User: What chemical problem does this site on a HAD family hydrolase from Actinomycetes pose for a binder?

Expert: The site is mostly loops, where exposed backbone and charged side chains lie among hydrophobic patches. A binder must cover the greasy parts while offering partners to the polar groups it takes away from water. All structures and outcomes here come from computation, with nothing measured by experiment.

User: The binder is a 63-residue minibinder that meets the site with two helices.

The target sequence is MAAYRRFWEPHTITDPQVRPVWEGLRERGLRVGVLSNTIWSRDYHREIFERDGVLDLLDADLYSSEIDHVKPHPEAFRAICRALGVEPEAAVYVGDRMFEDVHGPQQVGMRAIWVPHSTLPENQKVEVTAVPDARAHELLDVLSVVDGWLADARG

The starting design, our first working design, is LSPEARRRENQRILDDFNEAFIDELRRIALTAKSEEDSVRRVREAQARARQFLPDFERAVAAQ

This is the structural model for those sequences.
């Protein structure tokens, strides 16, 4: 199944669920950040976010092309939390790679939501010992997970 | 190749380069002998990527 990609572009679009998820998080009083291991520059990613109408929803962003400590290094997560003005224990990381996106944030006390991209796991697997705090089948599920955690914190 | 097929192939190549970079960062995280070794190798990977990217930026601009 070929994705409906635009003509020759390094990335075609932001996931269509990003906007409702980021809006939903902001409506809940949460700040939104991006911490990404990527070869591409901040300007490249911001141009895509701006084109797709979500850049103004983003409070902070850090990219491995430009920083010394990259996922899963603990300082990468501390840095994005500092940029967002939150303690790691009050933050949630969402990603699809167990080593970088589950183990990584958990090292500093962040919660991790795992959102798998593929439903076809390999028999020849990467050793992963971390257990995500929640699993989401699609990005929109993040809002339901966060709602549950916010409700627990209020009592 | 048709123009559409060539564009899809170019996108696949660019995605492969991004994945290779991510894989290199993972190898550094798993094998670094010290904090200094980790930072040095990350910076080296970033420098190689910067030298590589101008060719792809030119190709992207030609769309």

One mutant combines N18Q, F21Y and Q46R. On the target, N18 hydrogen-bonds to the I39 backbone, F21 rests against T38 and I39, and Q46 bonds to the S64 and I67 backbones. What happens?

Expert: Predicted binding is essentially unchanged, so the starting design stays. Q18 adds a hydrogen bond to target T38, and Y21 keeps the same neighbors. R46 trades the bond to target S64 for a salt bridge with D68. Gains and losses may cancel.

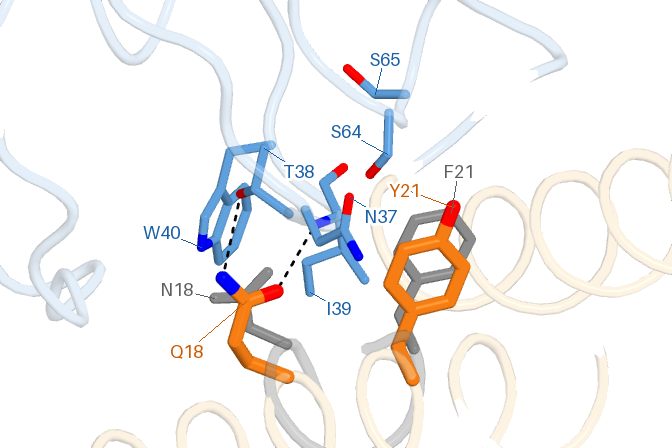
N18Q and F21Y near target T38, I39 and S64, with old side chains gray, new ones orange and target residues blue. Throughout, dashed lines are the polar contacts of just the one model drawn; the description keeps to bonds found in a majority of the models.

User: What about L14M, R43Q and Q63Y? L14 leans on target W40, R43 forms a salt bridge with target D68, and Q63 has no lasting contact.

Expert: The combination is predicted to be severely damaging, and no reliable binding position emerges. Removing the charge that pairs with D68 is a plausible cause, but the swaps are not separated here.

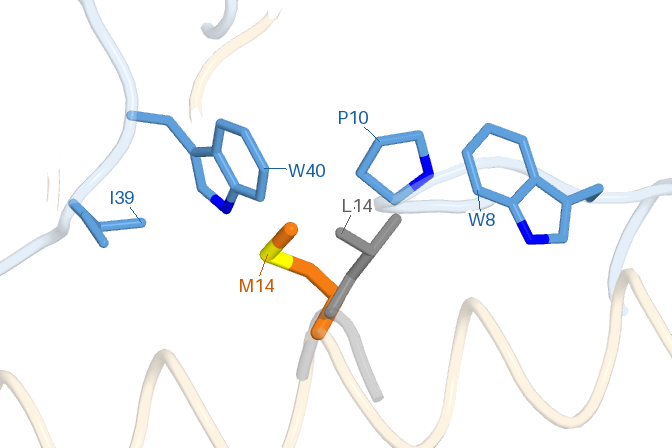
L14M near target P10 and W40, with the mutant overlaid on the earlier design's pose.

User: And L14M alone, changing only that leucine against target W40?

Expert: It is predicted to be tolerated, without displacing the working design. M14 keeps W40 and also reaches target P10. This suggests that the previous loss involves R43Q, Q63Y or both.

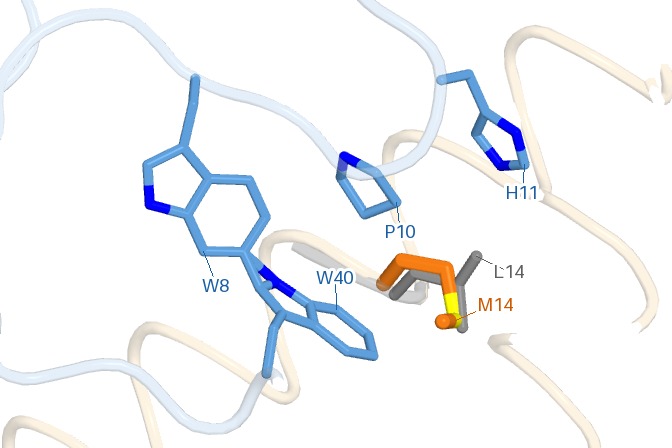
L14M beside target P10, H11 and W40.

User: Suppose N18Q comes with A29S and S38Y. N18 bonds to the target's I39 backbone, A29 sits against its P72 and F99, and S38 makes no consistent contact.

Expert: The modelled interface improves, and this becomes the working design. Y38 lies against target H69 and H73 and hydrogen-bonds to the V70 backbone. Q18 again adds target T38, while S29 keeps alanine's neighbors. Tyrosine plausibly supplies both a ring and a polar tip where serine falls short, though no swap can take sole credit.

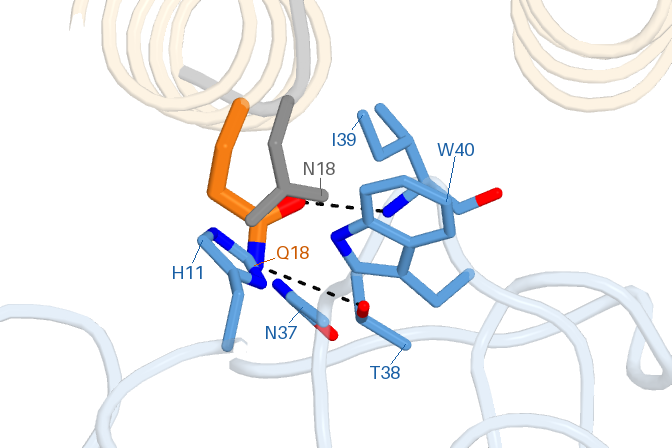
N18Q among target N37, T38, I39 and W40.

User: How do E19S and Q46H fare? E19 pairs with target R97, and Q46 bonds to the target backbone at S64 and I67.

Expert: Predicted binding is reduced, so both are dropped. S19 loses touch with the target, and H46 bonds to target S64 and S65 but lets go of I67. Either shorter side chain may fail to span a useful gap.

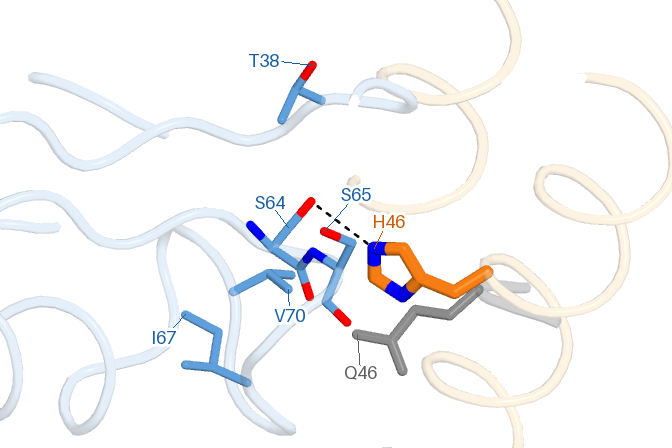
Q46H near target S64, S65 and I67.

User: Consider Q18Y with Y38W. Q18 bonds to target T38 and the I39 backbone, while Y38 touches the target's H69 and H73 and bonds to its V70 backbone.

Expert: This pair is computed to be unfavorable and is set aside. Y18 bonds to the target's N37 backbone instead and touches I39 and W40. W38 retains only target H73, and binder Q46 loses its bond to I67. Extra aromatic bulk apparently does not replace well-placed hydrogen bonds.

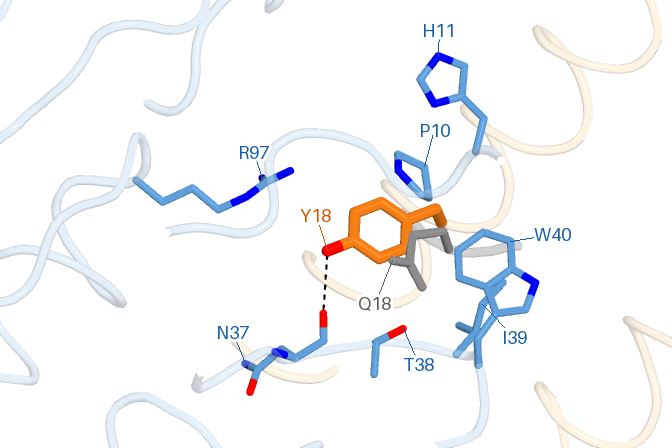
Q18Y near target N37, T38, I39 and W40.

User: What follows from L30F and E57D? In this design L30 touches target F99, and E57 touches target W40.

Expert: The modelled interface deteriorates, and neither is kept. F30 extends to target E127 and V128, but binder S29 loses target P72, and D57 no longer reaches W40. The larger ring may nudge the helix off its seat, though the shorter acid could also contribute.

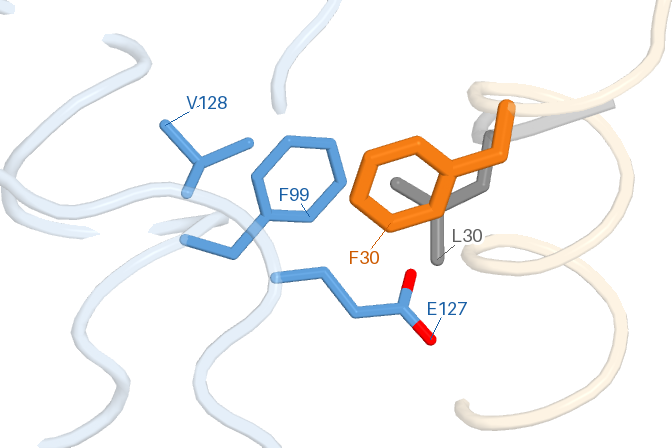
L30F beside target F99, E127 and V128.

User: Take Q18N with I22Y. Q18 bonds to the target's T38 and I39, and I22 nestles against its N37 and R97.

Expert: Together they are predicted to be damaging, so the working design stands. N18 still bonds to both partners, though it lies less closely against T38, and Y22 adds target E100. The contacts offer no clear explanation, although tyrosine may fit poorly so near charged groups.

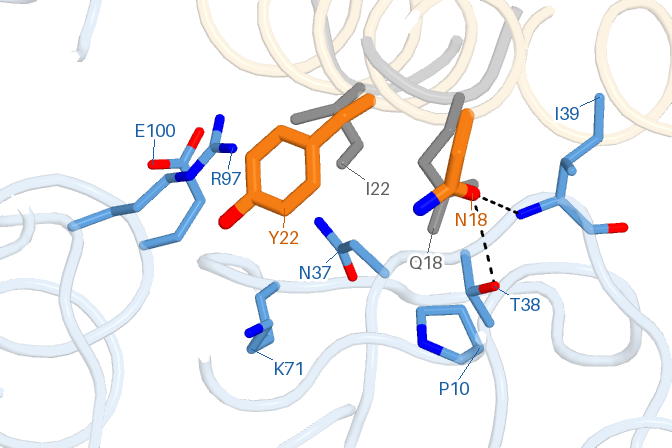
Q18N and I22Y near target N37, T38, I39, R97 and E100.

User: What do L14I and F17L do? L14 contacts target W40, and F17 contacts target I39.

Expert: They leave predicted binding about the same and are not adopted. I14 holds W40 and adds target H11, while L17 only grazes I39. This edge seems to accept several hydrophobic shapes.

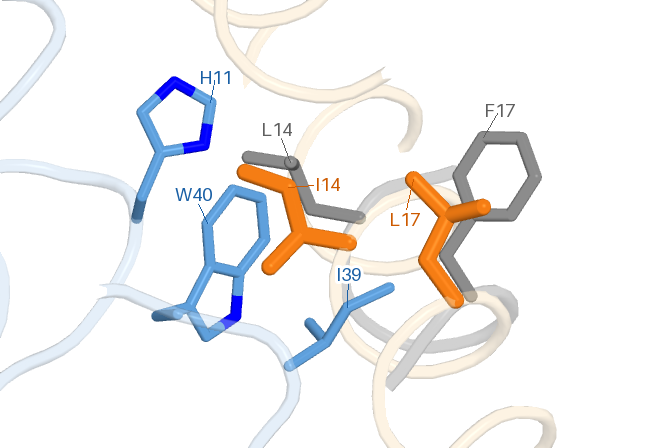
L14I and F17L near target H11, I39 and W40.

User: Another mutant has D15G, E35Q and Y38N. On the target side, D15 touches H11, E35 bonds to H69 and H73, and Y38 meets both those histidines and the V70 backbone.

Expert: The modelled interface deteriorates sharply, leaving no dependable placement, and the mutant is discarded. Two swaps alter the partners of target H69 and H73 at once, and glycine tends to destabilize a helix. Any of these could matter.

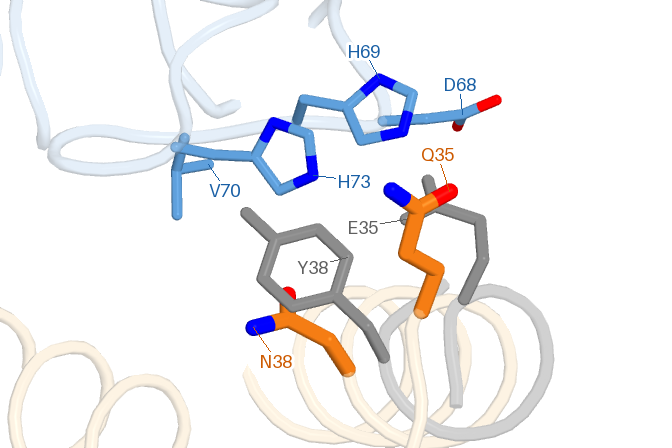
E35Q and Y38N near target H69, V70 and H73.

User: What about F21Y by itself, where the phenylalanine rests against target T38 and I39?

Expert: That swap is predicted to be advantageous and joins the working design. The ring keeps its neighbors, and Y21 gains a hydrogen bond to target S64, although binder L53 loses target I39. The hydroxyl probably explains the gain. Its bond is absent from the first mutant, so it appears to depend on the surroundings.

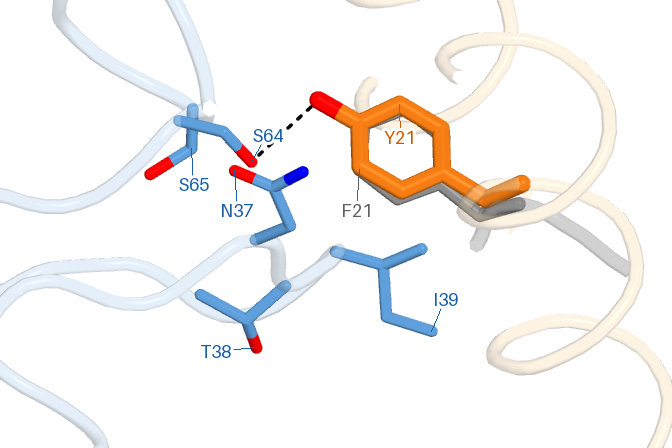
F21Y beside target T38, I39 and S64.

User: How does A45L go with Q46R? A45 has no regular target contact, while Q46 touches target S65 and bonds to the S64 and I67 backbones.

Expert: Predicted binding is reduced, and the pair is left behind. R46 forms its salt bridge with target D68, but L45 finds no partner. Binder Y21 loses its bond to target S64, and binder A49 loses target I39. The leucine may crowd neighboring binder side chains.

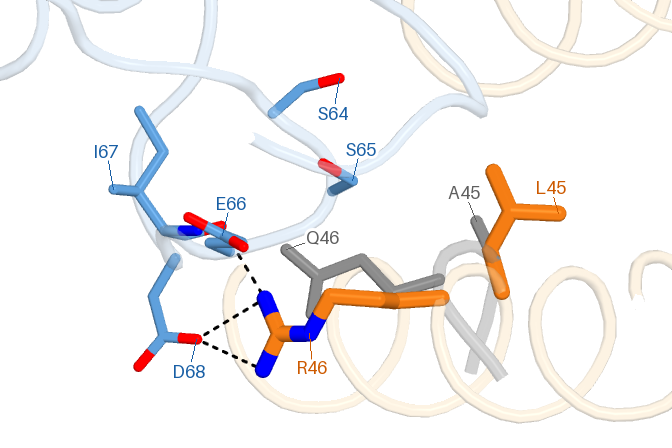
Q46R and A45L near target S64, S65, I67 and D68.

User: And E19Q with E57K? E19 has the salt bridge to target R97, and E57 now has no stable contact.

Expert: These are predicted to be tolerated, with the working design staying as it is. Q19 hydrogen-bonds to R97, and K57 stays clear of the target. A neutral partner of the same length may therefore suffice for R97.

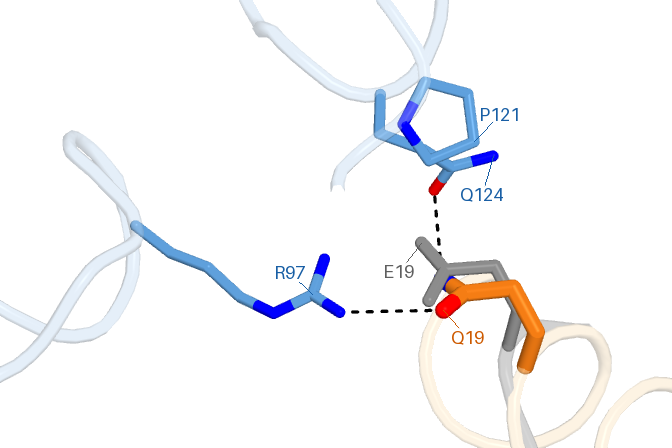
E19Q near target R97, P121 and Q124.

User: What comes of Q11K, V42A and F56K? Q11 brushes target H11 and T12, V42 skims target I67, D68 and V70, and F56 makes no persistent target contact.

Expert: The set is computed to be strongly unfavorable and is rejected. The binder takes a different pose, with K11 near the like charge of target R51, A42 against target V70, and K56 without a partner. Repulsion could contribute, as could lost hydrophobic bulk that supports the binder's own fold.

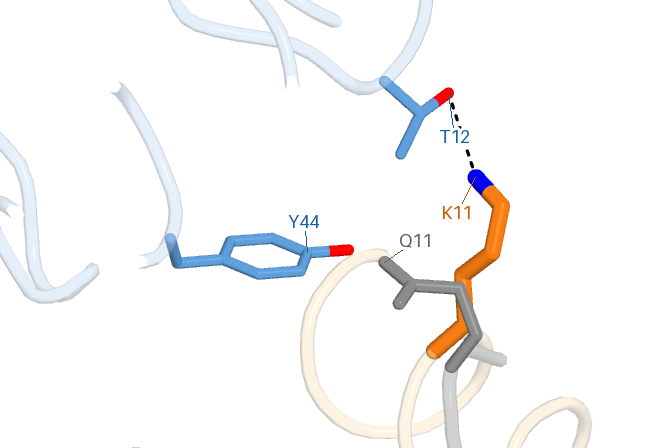
Q11K near target T12 and Y44, with the old binder overlaid on the new pose.

User: Suppose Q46R comes with P54E. Q46 bonds to the target's S64 and I67 backbones, and P54 has no sustained target contact.

Expert: Predicted binding is improved, and both swaps enter the working design. R46 keeps the I67 bond and pairs with target D68. Binder V42 and R43 settle against D68, and R50 bonds to the target's S65 backbone. Those gains also appear with A45L, but here Y21 keeps its bond to S64. E54 makes no target contact, yet replacing proline may steady the helix. Since Q46R brings no net gain in its other combinations, it cannot be credited alone.

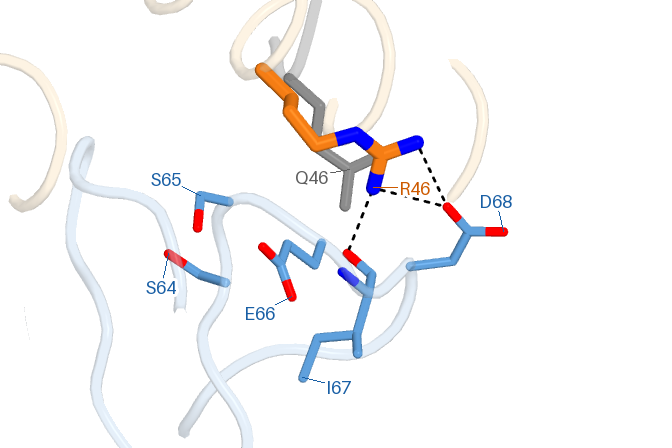
Q46R beside target S64, S65, I67 and D68.

User: What about N10R, at an asparagine with no settled target contact?

Expert: Predicted binding is effectively unchanged, so N10 stays. R10 only glances off target F7, probably too peripherally to matter.

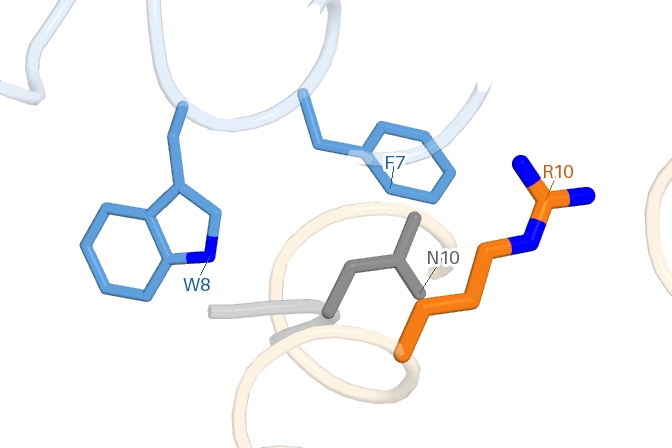
N10R near target F7 and W8.

User: Which design comes out best overall?

Expert: It carries N18Q, F21Y, A29S, S38Y, Q46R and P54E. Its predicted binding is greatly improved over the start, and its interface is modelled with confidence.

Its sequence is LSPEARRRENQRILDDFQEAYIDELRRISLTAKSEEDYVRRVREARARARQFLEDFERAVAAQ

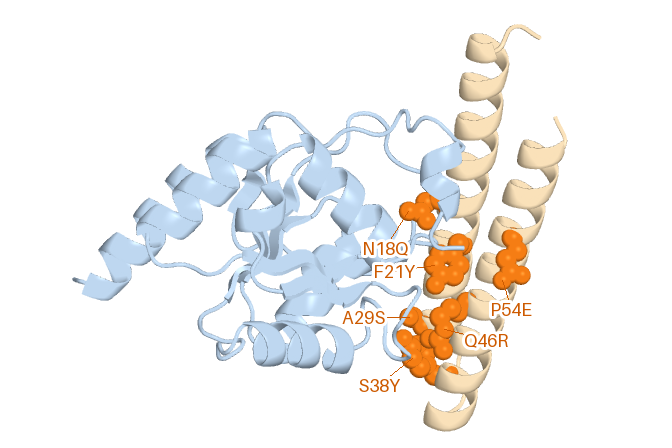
The final complex, with the target pale blue, the binder pale orange and side chains that differ from the start as orange spheres.

User: What does this target want from a binder?

Expert: The predictions favor hydrophobic cover combined with polar groups that reach the loops. On the first helix, that means hydrophobic residues at 14 and 17 over target W40 and I39, Q18 bonding to target T38 and I39, and Y21 reaching target S64. A long polar residue at 19 meets target R97, while binder R26 pairs with target E100. Aliphatic residues at 22, 25 and 30 and a small one at 29 complete that face.

On the second helix, the predictions favor E35 and Y38 at target H69 and H73, and R43 and R46 around target D68, with glutamate replacing proline at 54.

They disfavor mutants with larger aromatics at 18, 22, 30 or 38, leucine at 45, or shorter residues at 19 and 46. The steepest predicted losses come in mutants that remove R43, alter E35 and Y38 together, or strip bulk from V42 and F56. All these warnings rest on combined swaps, so the blame for any one position remains uncertain.